User: The target is diadenosine tetraphosphate hydrolase from Paenibacillus.

Target sequence: MNCKICELHKIQPQAIIQSTEFWIIRNTSSALLPGYCILEPRRHVTTWSDLTSKEIIEMGTLIQEIESRLKFEHHAEKVYVVTISEVVSHLHLHLIPRATGMQLRGLHLIEKAITSN

Starting minibinder: GLEGLSFEERMRRFVKVDAIARKALKGANADPDSPIQLEFFRIERKFYAAKDDKGYEAARKEMIAYLEKYAADFAKDPNLGAFGNEALPLLR

Modelled complex:
Amino acid sequence: MNCKICELHKIQPQAIIQSTEFWIIRNTSSALLPGYCILEPRRHVTTWSDLTSKEIIEMGTLIQEIESRLKFEHHAEKVYVVTISEVVSHLHLHLIPRATGMQLRGLHLIEKAITSN
Amino acid sequence: GLEGLSFEERMRRFVKVDAIARKALKGANADPDSPIQLEFFRIERKFYAAKDDKGYEAARKEMIAYLEKYAADFAKDPNLGAFGNEALPLLR
Repeated sequence: MNCKICELHKIQPQAIIQSTEFWIIRNTSSALLPGYCILEPRRHVTTWSDLTSKEIIEMGTLIQEIESRLKFEHHAEKVYVVTISEVVSHLHLHLIPRATGMQLRGLHLIEKAITSN
Repeated sequence: GLEGLSFEERMRRFVKVDAIARKALKGANADPDSPIQLEFFRIERKFYAAKDDKGYEAARKEMIAYLEKYAADFAKDPNLGAFGNEALPLLR
């Protein structure tokens, strides 16, 4: 297995904040953005077209539920959902909370969040 | 109790319960794919999927049943014991 994400799922269980049938939610531990987490399929999937229907459906409900958690726990007014997966090809979604009143936002916030991890 | 609290106030109480539970489960060094953790995550999801008091109440009843189901496991681990004493009053 050459995938860093698959390996992390096995060797760093303390970074996992939630497990479901098809997905792992991993904590980034970002000091800049409390609550910033990454949603990763359990299966080594590298393209959107390779996700099963059940994986896609669960992803959508998880995004809704994580948004609710980030709203209540971290006062998120917006949650950016970003997928690049260029350096590590295992599909992964960044869920980046922008808290109420925060001046840093949009693409500038997304870039800073991702490059700081 | 929860009498007189808005849906949003109830959810903020659950956020406190959730933080206590996650700390307790992590301290017990439980496998995130174990039944005790997977069932917790399933119920946690129901709280965050809830949109009104009815959805909140359904999730709350499931959480209480979960705590009863795993009471013996909780009793064996001092990290999990703190969950019941600190979190349950917030659910009742």

Expert: Every structure and every effect on binding described here is computed, not measured.

User: Round 1 is Phe41→Ser, in the binder's second helix. Phe41 lies against target strand residues Ile17, Gln18 and Ser19. What happens?

Expert: Computed binding goes down, so the starting design remains the incumbent. Ser41 finds no lasting partner, and the salt bridge from binder Asp33 to target Arg42 disappears. In this setting, losing the ring seems to loosen the neighboring contacts too.

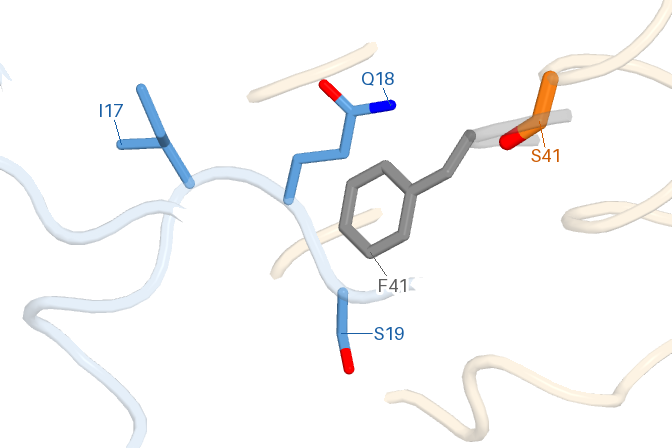
Phe41→Ser beside target Ile17, Gln18 and Ser19, with the old side chain gray, the new one orange and target residues blue. Only one of the repeated predictions is pictured each time, with dashes for its possible hydrogen bonds; the description keeps to bonds found in a majority of the models.

User: What about Asp33→Phe, at the binder loop residue that pairs with target Arg42?

Expert: Predicted affinity is higher, and this becomes the incumbent. Phe33 nestles against target Ile16, Ser19, Ile24 and Arg42, while binder Pro32 gains a backbone hydrogen bond to Ser19. Covering two isoleucines with a ring probably repays the lost salt bridge.

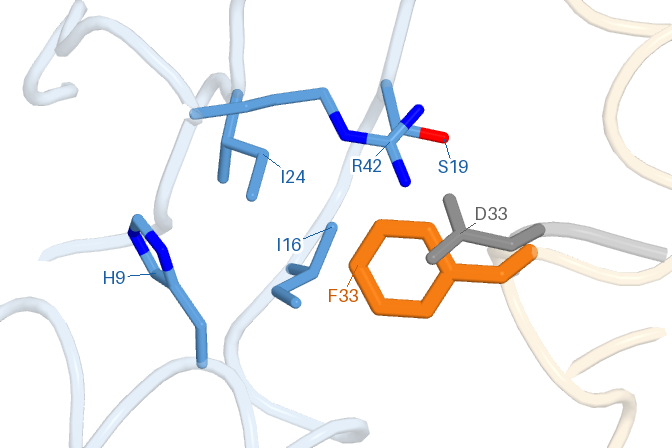
Asp33→Phe among target Ile16, Ser19, Ile24 and Arg42.

User: Next is Ala49→Glu in helix 2, where the alanine rests on target Glu65.

Expert: It is predicted to weaken binding sharply, leaving no reliable bound arrangement. Repulsion between two adjacent carboxylates is the likely cause. Ala49 stays.

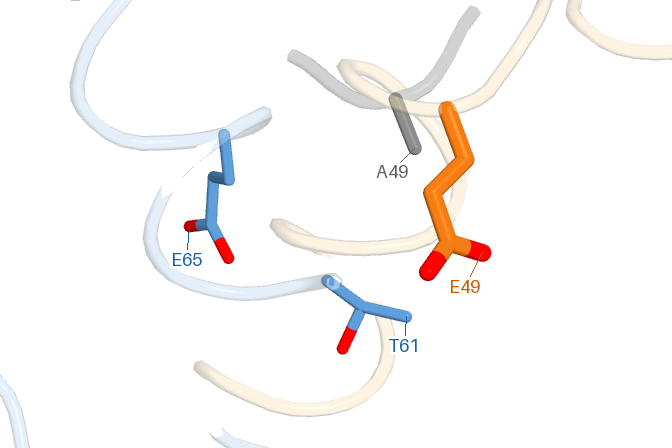
Ala49→Glu near target Thr61 and Glu65.

User: And Tyr48→Ser? The tyrosine lies across target helix residues Glu65, Ser68 and Arg69, with a backbone hydrogen bond to Ser68.

Expert: Computed binding falls steeply, and the binder cannot be placed with any certainty. Serine is presumably too small to cover that stretch of helix, so Tyr48 is kept.

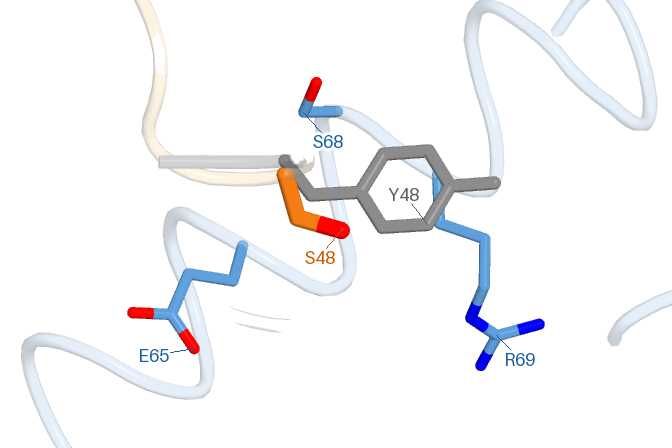
Tyr48→Ser, overlaid on the earlier pose, with target Glu65, Ser68 and Arg69.

User: Round 5 is Glu8→Pro + Phe33→Asn + Glu44→Ala. On the target, Glu8 touches Phe72, Phe33 fills the patch around Ile16 and Ile24, and Glu44 grazes Gln18.

Expert: The set is predicted to destabilize the complex greatly and is dropped. The binder shifts: Pro8 still meets target Phe72, Asn33 moves to Glu21, and Ala44 brushes Glu65. Binder Val15 also leaves Phe72. Losing the ring at 33 is a plausible cause, but the three mutations cannot be separated.

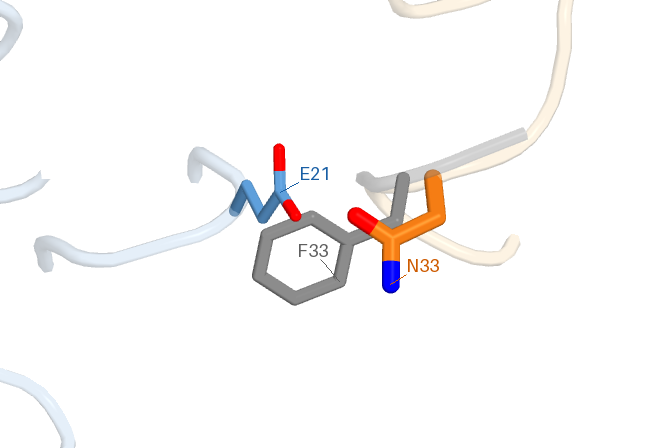
Phe33→Asn near target Glu21, with the old binder overlaid on the new pose.

User: How does Val15→Arg fare? This helix 1 valine sits against target Phe72 and Glu73.

Expert: Predicted affinity is much lower, with no dependable model of the complex, and Val15 stays. Although arginine could in principle pair with Glu73, a long, charged side chain probably fits poorly beside Phe72.

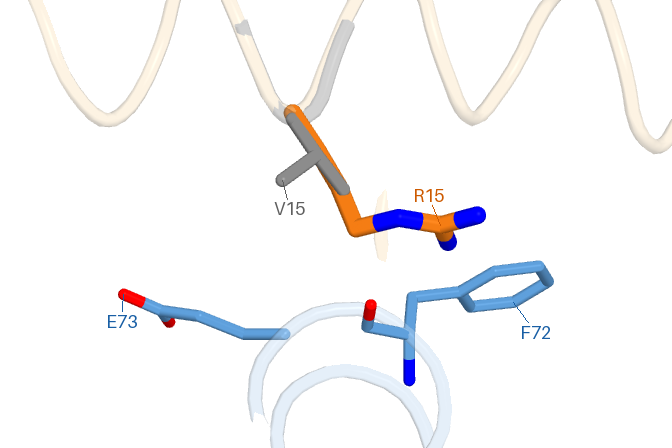
Val15→Arg, overlaid on the earlier pose, with target Phe72 and Glu73.

User: Then comes Arg45→Met in helix 2. The arginine forms salt bridges with target Glu58 and Glu65, hydrogen-bonds to Thr61, and touches Thr20 and Leu62.

Expert: This is predicted to diminish binding greatly, so the incumbent stands. Met45 still touches target Thr20 and Glu65, but both salt bridges and the hydrogen bond are gone. This acidic site appears to need the charged tip as well as a long side chain.

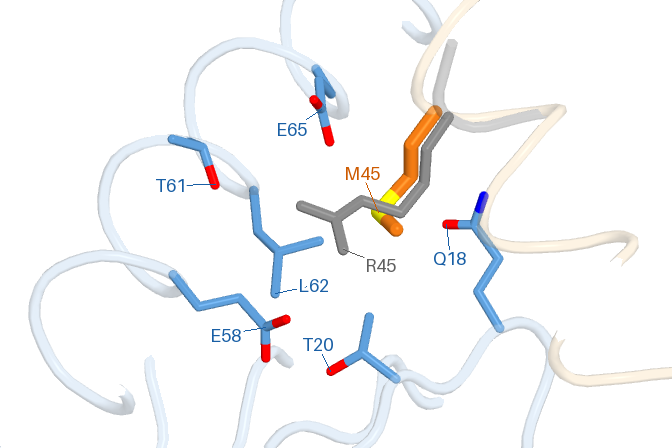
Arg45→Met among target Thr20, Glu58, Thr61, Leu62 and Glu65.

User: What of its neighbor, Glu44→Lys? Glu44 makes only glancing contact with target Gln18.

Expert: Computed binding drops a long way, and no trustworthy pose emerges. Glu44 is retained. Its faint contact does not explain so large an effect.

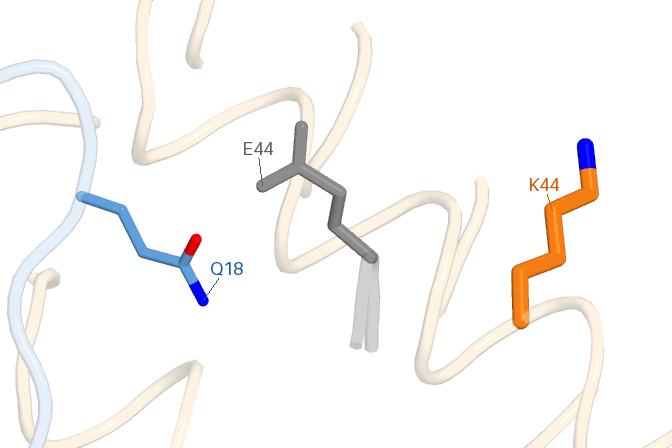
Glu44→Lys, overlaid on the earlier pose, with target Gln18.

User: Round 9 is Met11→Lys in helix 1, where the methionine leans on target Phe72.

Expert: It is predicted to weaken binding severely, with the binder's placement left uncertain. Methionine offers the ring a flexible nonpolar surface, whereas lysine likely brings a charge that is costly to bury. Met11 stays.

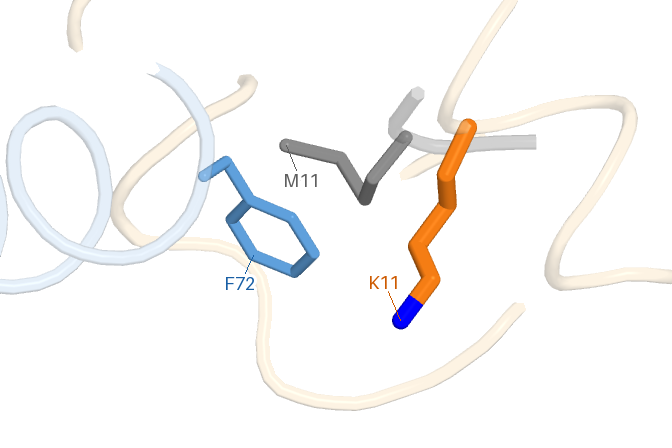
Met11→Lys, overlaid on the earlier pose, with target Phe72.

User: Round 10 applies Phe41→Ser to the incumbent carrying Phe33. Phe41 still lies on target Ile17, Gln18 and Ser19.

Expert: This time it is predicted to strengthen binding, giving a new incumbent. Ser41 hydrogen-bonds to target Gln18 and the backbone of Ser19. Binder Glu44 also bonds to Gln18, and binder Leu38 reaches Thr20. Only position 33 differs from round 1, so Phe33 may hold the region steady enough for a small hydroxyl to engage the strand.

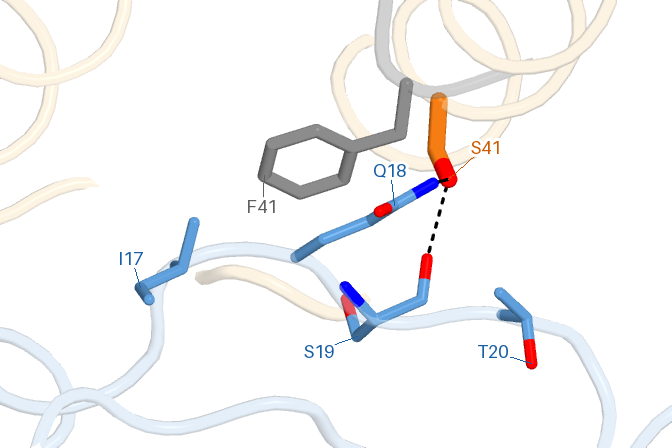
Phe41→Ser beside target Ile17, Gln18, Ser19 and Thr20.

User: Now Asp18→Gln + Phe33→Leu + Glu44→Ala. Binder Asp18 skims target Arg69, Phe33 covers target Ile16, Ser19, Ile24 and Arg42, and Glu44 hydrogen-bonds to target Gln18.

Expert: Predicted affinity is far lower, no convincing complex forms in the model, and none of these is kept. Leucine may fill the patch less well, and alanine cannot make the side-chain hydrogen bond, but no single mutation can be blamed.

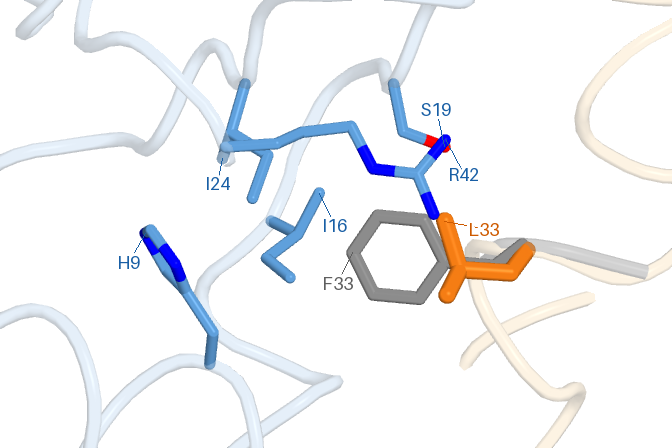
Phe33→Leu, overlaid on the earlier pose, with target Ile16, Ser19, Ile24 and Arg42.

User: What about Ala19→Met + Leu38→Met + Ala49→Arg? Ala19 in helix 1 has no regular partner, Leu38 in helix 2 touches target Ser19 and Thr20, and Ala49 just reaches target Glu65.

Expert: Together they are predicted to boost binding, and all three enter the incumbent. Met19 brushes target Glu73, Met38 keeps the leucine's partners, and Arg49 forms a salt bridge with Glu65. Binder Lys26 gains a hydrogen bond to the backbone of target Ile17, while Glu44 loses its bond to Gln18. The new charge pair fits round 3, where the opposite charge fared badly, though its contribution is not isolated.

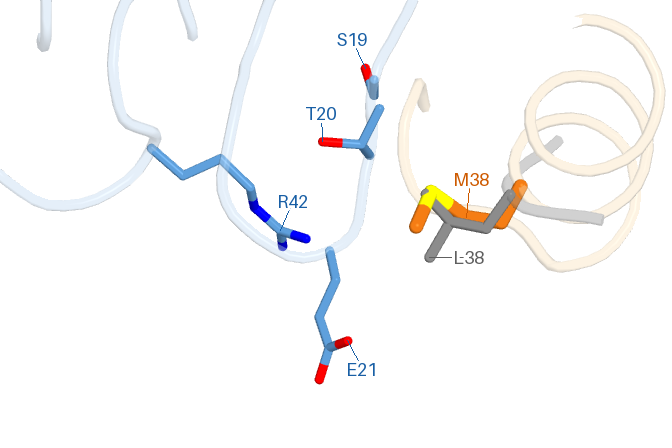
Leu38→Met near target Ser19, Thr20, Glu21 and Arg42.

User: Round 13 is Val15→Ala + Ile20→Leu + Phe40→Arg. Val15 contacts target Phe72 and Glu73, while the other two make no consistent contact.

Expert: Computed binding goes down, and the incumbent holds. Ala15 keeps both partners, Leu20 touches nothing steadily, and Arg40 grazes target Ile17. Binder Lys26 loses its hold on Ile17. Thinner packing at 15 or altered packing within the binder could each be responsible.

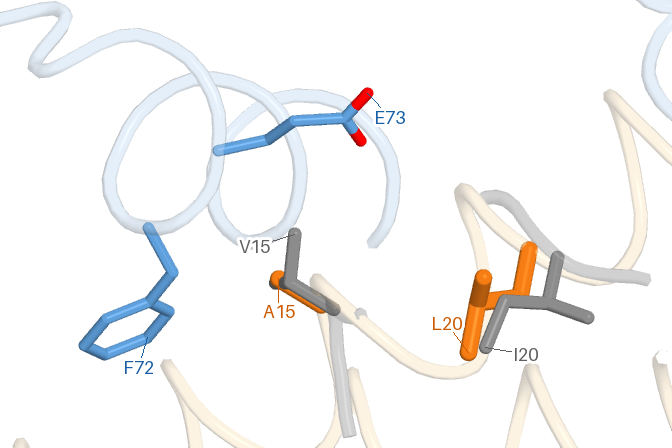
Val15→Ala + Ile20→Leu, with target Phe72 and Glu73.

User: And Asp18→Gly alone? This helix 1 aspartate only lightly touches target Arg69.

Expert: It is predicted to destabilize the complex substantially, so Asp18 stays. Gly18 has no stable contact, binder Glu8 leaves target Phe72, and binder Lys26 leaves target Ile17. Glycine may loosen the helix, which would account for losses near both its ends.

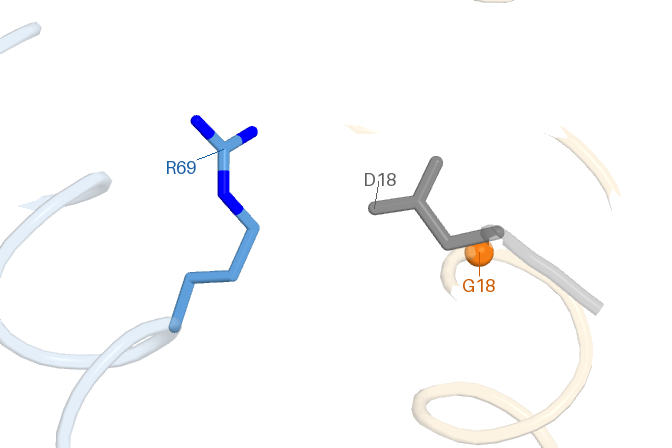
Asp18→Gly near target Arg69.

User: Next is Asp53→Ser in helix 3, which has no steady contact with the target.

Expert: Predicted affinity is essentially unchanged, and the incumbent keeps Asp53. Ser53 makes no contact either, probably because the position lies outside the interface.

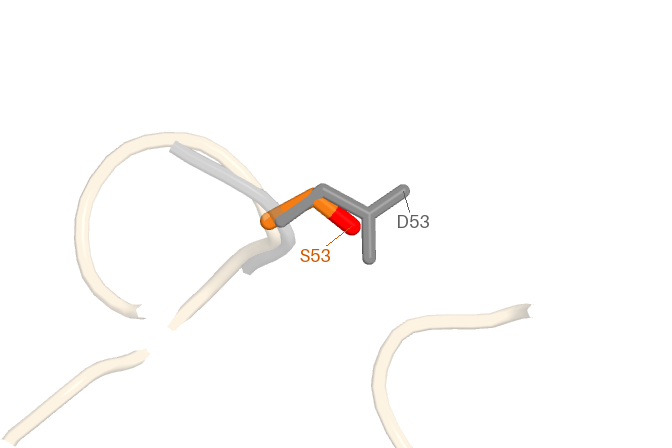
Asp53→Ser, with no target residue close enough to draw.

User: Round 16 is Val15→Lys + Phe33→Glu + Arg45→Asp. On the target, Val15 meets Phe72 and Glu73, Phe33 meets Ser19, Ile24 and Arg42, and Arg45 engages Glu58, Thr61, Leu62 and Glu65.

Expert: The combination is predicted to diminish binding drastically, yields no credible pose, and is discarded. It puts charges at two nonpolar contacts and an acid between two target glutamates. Any of these could contribute.

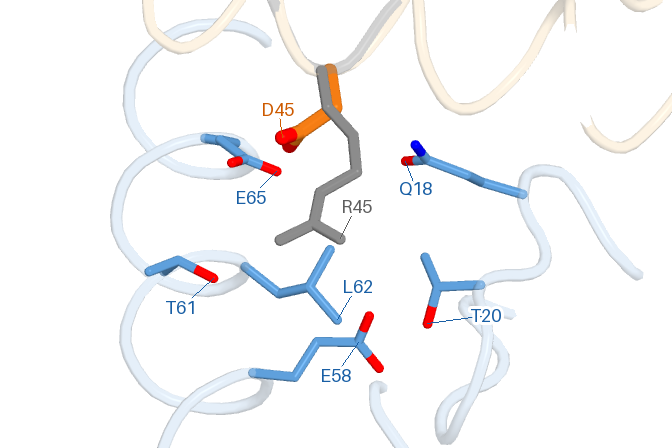
Arg45→Asp, overlaid on the earlier pose, with target Glu58, Thr61, Leu62 and Glu65.

User: Which design is best overall?

Expert: The one from round 12, carrying Ala19→Met + Asp33→Phe + Leu38→Met + Phe41→Ser + Ala49→Arg. Its predicted affinity is much higher than the starting design's, and its interface is modelled with confidence.

Final sequence: GLEGLSFEERMRRFVKVDMIARKALKGANADPFSPIQMEFSRIERKFYRAKDDKGYEAARKEMIAYLEKYAADFAKDPNLGAFGNEALPLLR

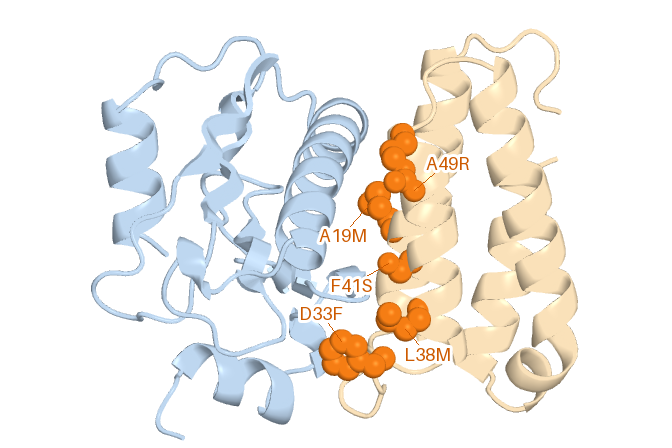
The final complex, with the target pale blue, the binder pale orange and side chains that differ from the start as orange spheres.

User: What does this target want from a binder?

Expert: The predictions favor covering three areas. Target Phe72 suits nonpolar side chains at binder positions 11 and 15, here methionine and valine. The target helix from Glu58 to Arg69 suits arginine at 45 and a broad tyrosine at 48, with arginine at 49 supported as part of a group. Along the target strands, phenylalanine at 33 covers the patch by Ile24, and with it in place, serine at 41 is favored for hydrogen bonds to Gln18 and Ser19.

The predictions argue against positive charges at 11, 15 or 44, an acid at 49, removing the charge at 45, shrinking 48, and glycine at 18. Position 41 also shows that a mutation's value can depend on the rest of the binder.